# Side-chain swaps in a minibinder against gamma-glutamylcyclotransferase

A helical tyrosine, flanked in the site by two arginines and a proline-rich loop, was the landmark of the surface studied here. The target was a gamma-glutamylcyclotransferase from Alphaproteobacteria, possibly one domain of the full protein, and the binder was a helical miniprotein of 89 residues.

Target sequence: MSGAEQFLFACGSFQKEAVQERVFGHRLSGKPDALVGYRREPFVQPSTDASERVDGMVFRVTDADLAAADAYEPPNYRRSVVKTASGVLAWVYLRQI

Starting binder: SQKPIQALRKEVLEFKEKSTKAFVKTDLTEEEKEKFRKKARKYFKKRAIKLLGEKDAEIVKDDVLSWLKVIFYEIDQEAEEIKKELANQ

Computed backbone of the complex, before any changes:
């Protein structure tokens, strides 16, 4: 029985319905959220300033959606689980150094 | 299918690696770096249209620009690191 509910945090193009349709084949259902202790520039990353935050959306996703996102993202990005400002455990794509 | 997007990403990463090597060999001014960045953005806009078609290229254009923004940062940082290491030899 697959279908374990998973979440994806996005603060970039995955928020756009046209991108969602192109990448996932459907629109995603999401709510506003944020990553506390992260900064956006030059790319999304942990910050030493705990008061910094990145605003975005948390979307409900399936394993198939995550596989499509993995194929879309650059190969030097990997997803990690983070706890959002609202307390949701969500995947986020982060650049690997 | 995701294959055309994956091909475009591969081209961007290959461009990053070649450009880093070129930057190690040459001390470019900031004006020359910006001219290089403008040419790269024009080039990859055309590549996106060729690989994806005009409609899909428009859908993902901000992603392509974002990918280029990150690799421009990486080119500068990585080339400077390599120059420093060579200077220590």
């Amino acid at each position: 029985m697959s279908g374990a509910e998973q979440f994806l945090f996005a603060c970039g193009s995955f928020q756009k319905e046209a991108v969602q349709e192109r990448v996932f084949g459907h629109r995603l259902s999401g709510k506003p959220d944020a990553l506390v202790g992260y900064r956006r520039e030059p790319f999304v990353q942990p910050s030493t300033d705990a008061s910094e935050r990145v605003d975005g959306m948390v979307f409900r996703v399936t394993d198939a959606d995550l596989a499509a996102a993995d194929a879309y993202e650059p190969p030097n990005y990997r997803r990690s689980v983070v706890k959002t400002a609202s307390g949701v455990l969500a995947w986020v794509y982060l650049r690997q150094i | 299918s995701q294959k055309p997007i994956q091909a475009l990403r591969k081209e961007v990463l290959e461009f990053k690696e070649k450009s880093t090597k070129a930057f190690v060999k040459t001390d470019l001014t900031e004006e020359e770096k910006e001219k290089f960045r403008k040419k790269a953005r024009k080039y990859f806009k055309k590549r996106a249209i060729k690989l994806l078609g005009e409609k899909d290229a428009e859908i993902v254009k901000d992603d392509v620009l974002s990918w280029l923004k990150v690799i421009f940062y990486e080119i500068d940082q990585e080339a400077e690191e390599i120059k420093k290491e060579l200077a220590n030899q």

All structures and changes in binding described here were computed, and none was measured.

That tyrosine, the target's Tyr72, met the binder's first and third helices. The third also paired its charges with the target's Lys16, Arg22, Glu41 and Arg95. Each step made one swap in the reference, the best design up to that point.

## Step 1: aspartate in place of Glu74

The binder's Glu74, in helix 3, lay against the target's Arg95 and formed a salt bridge with it. Shortening it to aspartate was predicted to be tolerated, and the reference stayed as it was. The packing disappeared but the salt bridge survived, which apparently sufficed in this design.

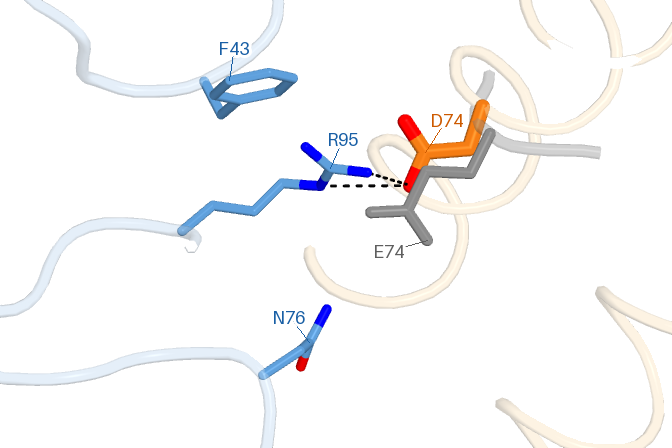
Aspartate in place of Glu74 near the target's Phe43, Asn76 and Arg95, with the old side chain gray, the new one orange and target residues blue. Here and below, any dashes link polar atoms that lie close in one sampled model; the discussion ignores those that don't recur across predictions.

## Step 2: glutamate in place of Asp56

Asp56, in the binder's helix 3, formed a salt bridge with the target's Arg22. With glutamate there, predicted affinity was about the same, and the swap was not kept. The longer acid held the bridge and packed against the arginine, as did the binder's Ile59, while the binder's Gln2 lost a hydrogen bond. Either acid seemed to serve.

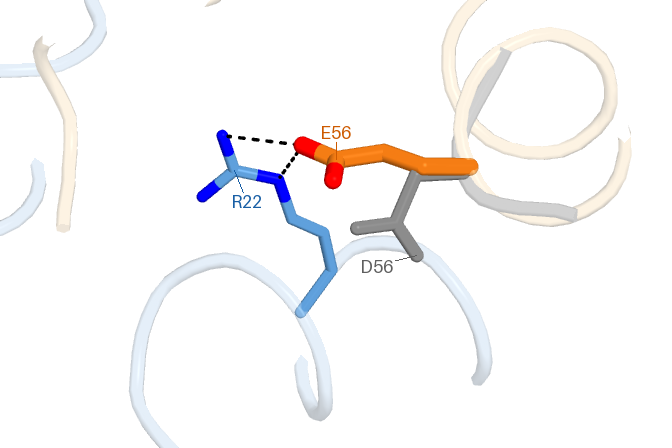
Glutamate in place of Asp56, with the target's Arg22.

## Step 3: glycine in place of Asp62

Further along helix 3, Asp62 paired with the target's Lys16. Glycine gave a comparable predicted binder, leaving the reference unchanged. It made no lasting target contact, although the binder's Ile59 gained one with the target's Arg22. The lost salt bridge probably contributed little, as is common for ion pairs that compete with water.

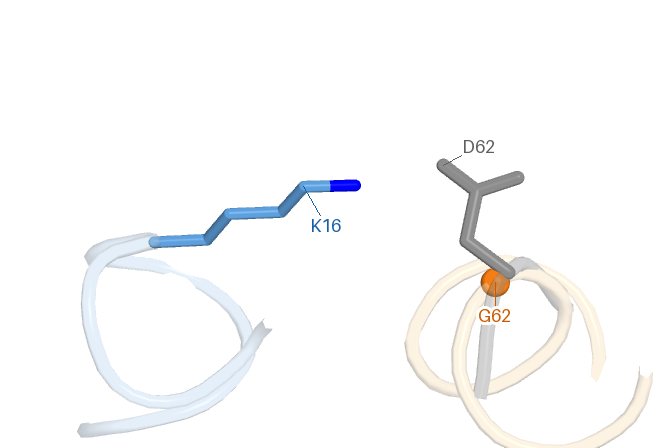
Glycine in place of Asp62, with the target's Lys16.

## Step 4: arginine in place of Gln2

Gln2, in the binder's N-terminal loop, hydrogen-bonded to the backbone of the target's Val23 and rested on its Ala71. Arginine lowered predicted affinity and was discarded. It packed against the target's Ala68 and Ala71 but lacked the hydrogen bond. A positive charge may also have been unwelcome so near the target's Arg22.

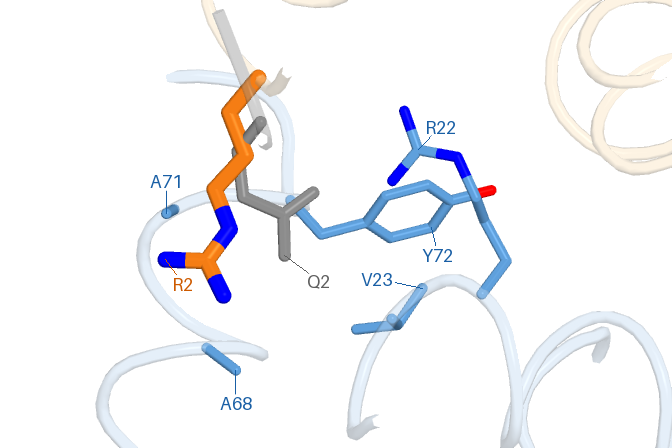
Arginine in place of Gln2, with the target's Arg22, Val23, Ala68, Ala71 and Tyr72.

## Step 5: tyrosine in place of Leu52

Leu52, in the binder's helix 2, only grazed the target's Arg22. Tyrosine was predicted to be severely damaging. The variant could not be placed reliably on the target, so no contacts explained the result. One possibility is that the larger ring disturbed the packing of the binder's own helices.

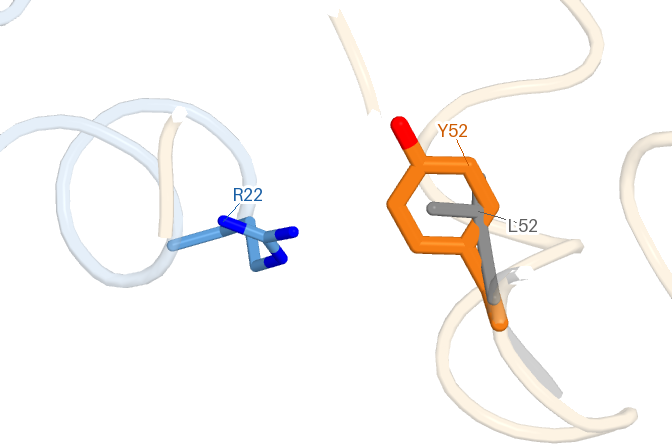
Tyrosine in place of Leu52 near the target's Arg22, with the variant superimposed on the earlier design's pose.

## Step 6: glutamine in place of Glu74

Glutamine resembles the binder's Glu74 in size but lacks the charge that paired with the target's Arg95. This variant was a poorer predicted binder. The amide left Arg95 and merely brushed the target's Asn76. The binder's Trp67 gained contact with the target's Tyr72, while the binder's Arg9 lost its hold there. Together with step 1, this suggested that the negative charge mattered.

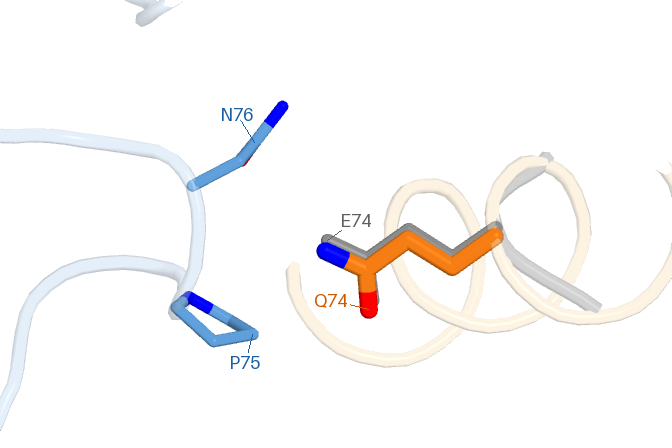
Glutamine in place of Glu74 near the target's Pro75 and Asn76, with the old binder superimposed on the new pose.

## Step 7: glutamate in place of Gln2

The binder's Gln2 still touched the target's Ala71 and the backbone of Val23. With glutamate, predicted affinity was higher, and this design became the reference. Glu2 traded the hydrogen bond for a salt bridge with the target's Arg22 and packed on Ala71 and Tyr72. The binder's Gln6 gained hydrogen bonds to the target's backbone, while a few packing contacts elsewhere lapsed. Since arginine had done the opposite, charge complementarity with Arg22 was the likely cause.

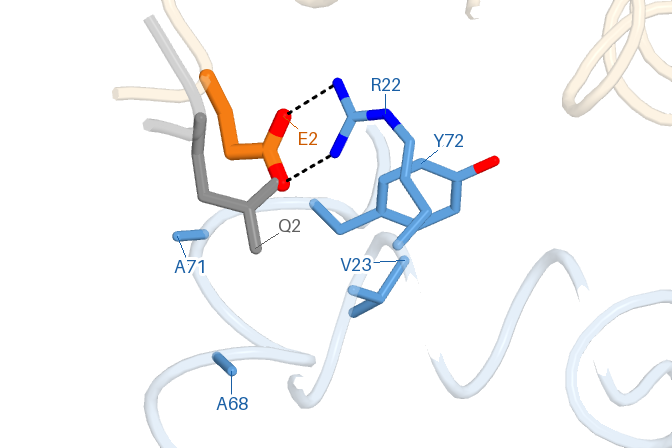
Glutamate in place of Gln2, with the target's Arg22, Val23, Ala68, Ala71 and Tyr72.

## Step 8: glutamate in place of Gln6

Gln6, in helix 1, now hydrogen-bonded to the backbone of the target's Ala71, Tyr72 and Glu73. Glutamate left predicted affinity essentially level and was not adopted. It made no persistent contact, and the binder's Glu2 slipped off the target's Tyr72. A carboxylate cannot donate hydrogen bonds as an amide can, but these bonds appeared to be dispensable.

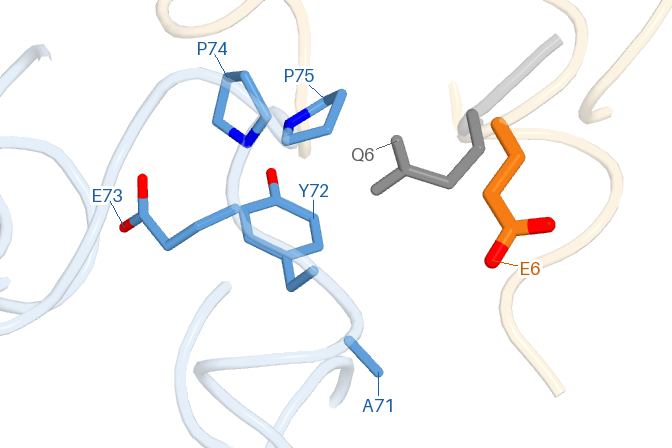
Glutamate in place of Gln6, with the target's Ala71, Tyr72, Glu73, Pro74 and Pro75.

## Step 9: isoleucine in place of Tyr73

The binder's Tyr73, in helix 3, lay against the target's Pro42. Isoleucine made a poorer predicted binder. It still reached the proline, but the binder's Glu2 and Gln6 lost contacts around the target's Tyr72. Aromatic rings stack well on proline, and a branched aliphatic chain may have seated the binder less securely.

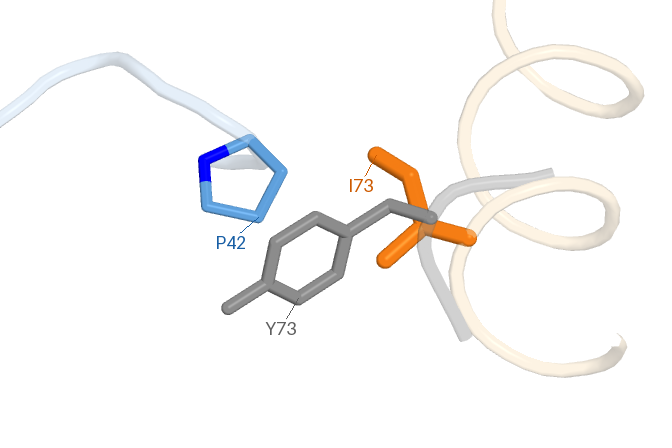
Isoleucine in place of Tyr73, with the target's Pro42.

## Step 10: aspartate in place of Glu2

The binder's Glu2 bridged to the target's Arg22 and packed on Ala71 and Tyr72. The shorter acid was predicted to be tolerated, without displacing the reference. Aspartate gave up Tyr72 but retained the other two contacts, suggesting that charge counted for more than reach here.

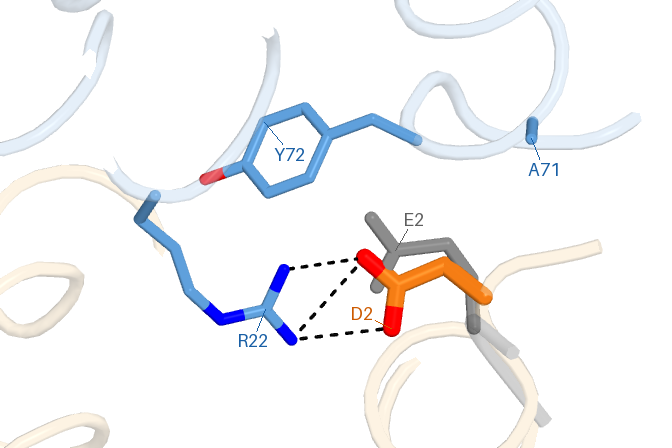
Aspartate in place of Glu2, with the target's Arg22, Ala71 and Tyr72.

## Step 11: arginine in place of Asp63

From the middle of helix 3, Asp63 hydrogen-bonded to the target's Ser13 and Tyr72. Predicted affinity was far lower with arginine, and no dependable arrangement of the complex emerged. A long, positive hydrogen-bond donor probably could not occupy a position suited to a compact acceptor, although size and charge were not tested separately.

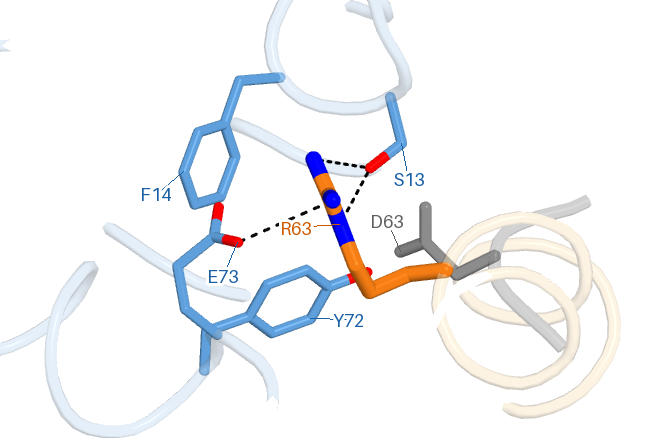
Arginine in place of Asp63, with the target's Ser13, Phe14, Tyr72 and Glu73.

## Step 12: alanine in place of Glu74

In the reference, the binder's Glu74 still formed its salt bridge with the target's Arg95. Trimming it to alanine was predicted to be damaging. The methyl group hardly reached Arg95, and the binder shifted, gaining contacts along the target's Tyr72 to Pro75 stretch while its Glu2 lost all three partners. The bridge may thus have helped position the whole binder.

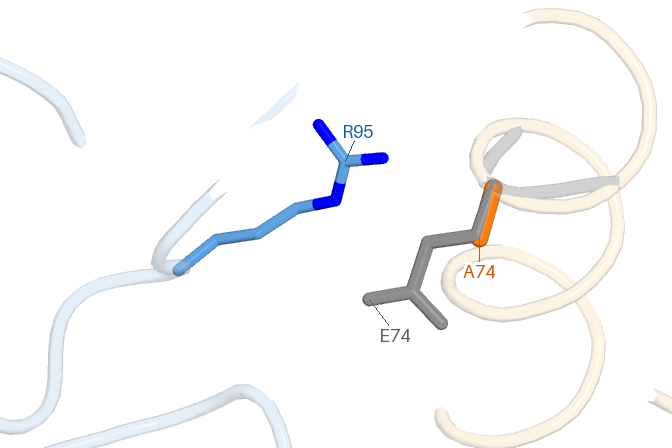
Alanine in place of Glu74 near the target's Arg95, with the old binder superimposed on the new pose.

## Step 13: lysine in place of Glu81

Glu81, late in the binder's helix 3, had no regular contact with the target. Reversing its charge was predicted to be advantageous, so Lys81 joined Glu2 in the reference. The lysine made no steady contact either, and the only gain was the binder's Trp67 packing on the target's Pro74. The contacts offered no clear explanation, though an effect within this acid-rich helix was possible.

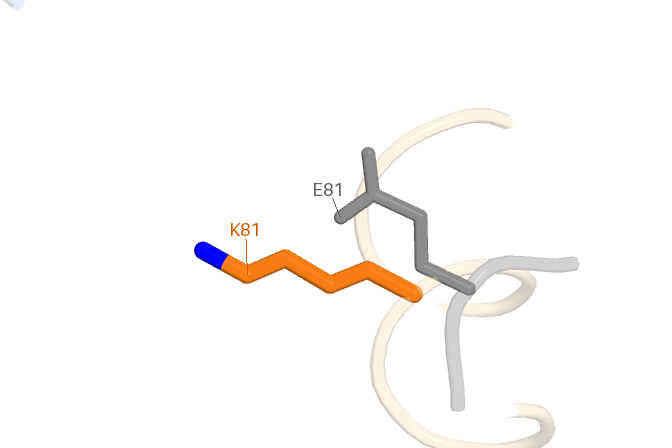
Lysine in place of Glu81, with no target residue near enough to be drawn.

## Step 14: isoleucine in place of Asp56

The binder's Asp56 now both packed against the target's Arg22 and paired with its charge. Isoleucine produced a much poorer predicted binder, with no trustworthy placement on the target. Because glutamate had been tolerated, the likely fault was the loss of the acid, which would leave a hydrocarbon facing the charged arginine.

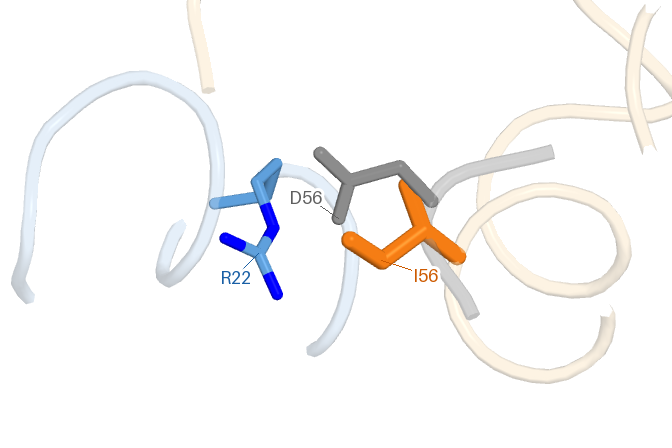
Isoleucine in place of Asp56, with the target's Arg22.

## Step 15: glutamine in place of Glu2

This swap restored the binder's original residue where Glu2 had engaged the target's Arg22, Ala71 and Tyr72. Predicted affinity fell steeply. Glutamine recovered its hydrogen bond to the target's Val23 and kept Ala71, but the salt bridge vanished, as did two backbone hydrogen bonds from the binder's Gln6. The result again pointed to a preference for negative charge.

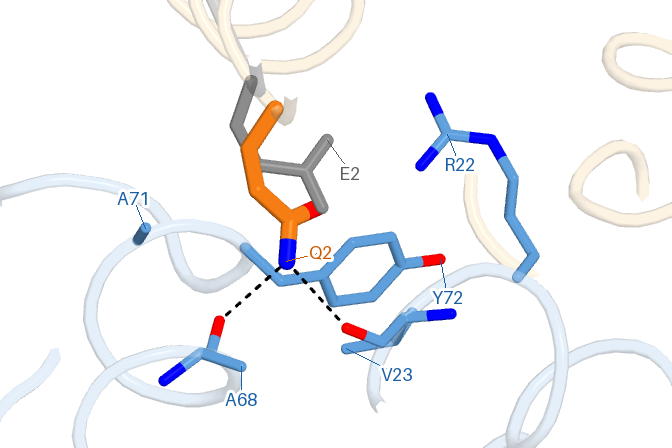
Glutamine in place of Glu2, with the target's Arg22, Val23, Ala68, Ala71 and Tyr72.

## Step 16: aspartate in place of Glu74

The swap of step 1 was repeated with Glu2 and Lys81 present, the binder's Glu74 still bridging to the target's Arg95. This time it was predicted to be strongly damaging. Aspartate kept the bridge, but the binder's Glu2 came away from the target's Ala71 and Tyr72, and its Gln6 lost a hydrogen bond. Perhaps the shorter acid could now reach Arg95 only at the expense of distant contacts. A swap tolerated in one background need not be tolerated in another.

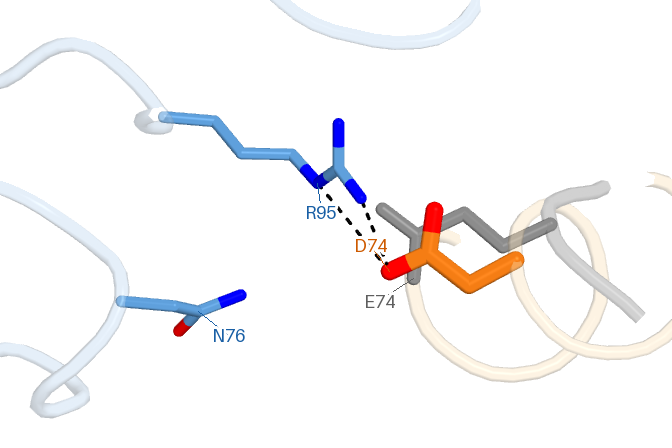
Aspartate in place of Glu74, with the target's Asn76 and Arg95.

## Step 17: tyrosine in place of Trp67

The binder's Trp67, in helix 3, rested on the target's Pro74. Tyrosine gave a better predicted binder and was carried into the reference. It preserved the proline contact, while the binder's Val60 and Val70 gained packing on the target's Arg22 and Arg95, respectively. The binder's Arg9 lost contact with the target's Glu73. The smaller ring may have let helix 3 settle closer.

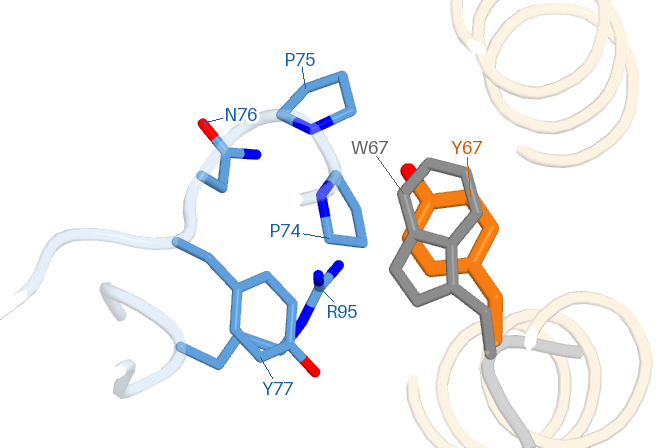
Tyrosine in place of Trp67, with the target's Pro74, Pro75, Asn76, Tyr77 and Arg95.

## Step 18: lysine in place of Glu74

Here the binder's Glu74, partner of the target's Arg95, had its charge reversed. Predicted affinity was lower, and glutamate stayed. Lysine packed against the arginine, bringing two positive charges together, while the binder's own Lys16 was no longer close to it. Repulsion in place of a salt bridge plausibly accounted for the loss.

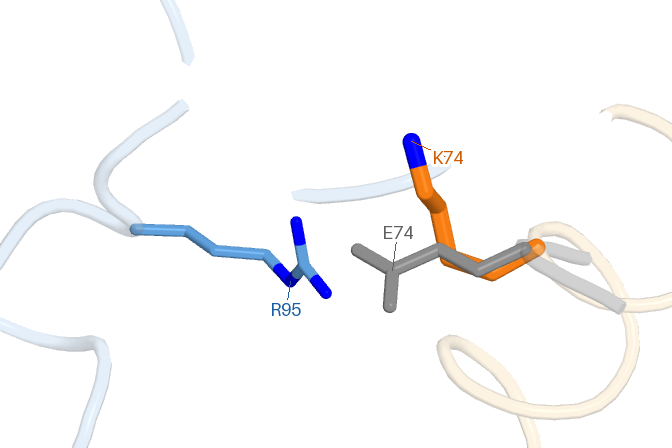
Lysine in place of Glu74, with the target's Arg95.

## Step 19: glutamate in place of Ile59

Ile59, in the binder's helix 3, covered the target's Ala18, Val19 and Arg22. Glutamate was predicted to be highly damaging. It scarcely touched any of the three, and the binder's Asp56 stopped packing on Arg22. Despite the nearby arginine, this patch seemed to need a nonpolar partner, probably because a carboxylate is costly to bury against alanine and valine.

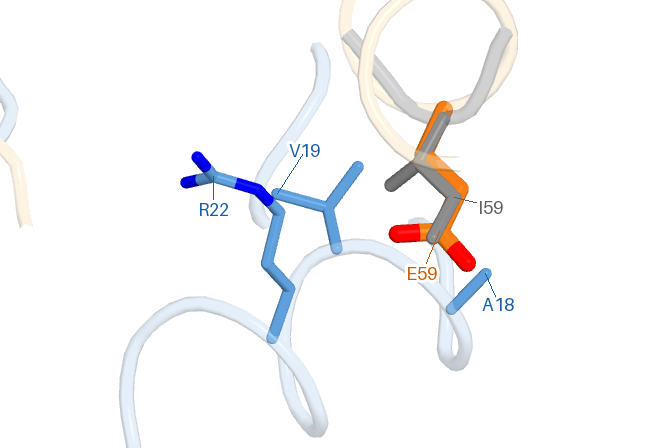
Glutamate in place of Ile59, with the target's Ala18, Val19 and Arg22.

## The resulting design

The best design was that of step 17, carrying Glu2, Tyr67 and Lys81. It was a far better predicted binder than the starting sequence, and its interface was modelled with confidence.

Final binder: SEKPIQALRKEVLEFKEKSTKAFVKTDLTEEEKEKFRKKARKYFKKRAIKLLGEKDAEIVKDDVLSYLKVIFYEIDQEAEKIKKELANQ

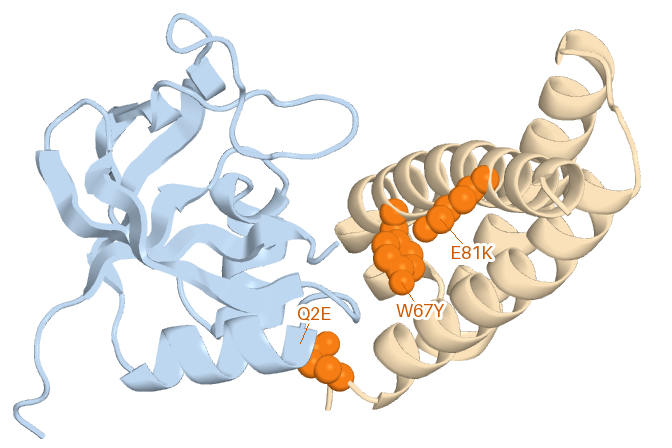
The final complex, with the target pale blue, the binder pale orange and the side chains that differ from the start as orange spheres.

## What the predictions favored

The predictions favored acids facing the target's two arginines. At Arg22, either glutamate or aspartate served at binder positions 2 and 56. At Arg95, glutamate was the dependable choice for position 74, with aspartate tolerated only in the starting background. Between these anchors, they favored keeping Asp63 against the target's Ser13 and Tyr72, and nonpolar Ile59 over its Ala18 and Val19.

Tyrosine was preferred on two of the target's prolines, surpassing tryptophan at binder position 67 against Pro74 and isoleucine at position 73 against Pro42. Lysine was favored at position 81, for reasons the interface did not reveal. The binder's Asp62 salt bridge and Gln6 hydrogen bonds appeared optional.

The swaps to avoid, by these predictions, were neutral or positive residues at binder positions 2 and 74, isoleucine at 56, an acid at 59, arginine at 63 and tyrosine at 52.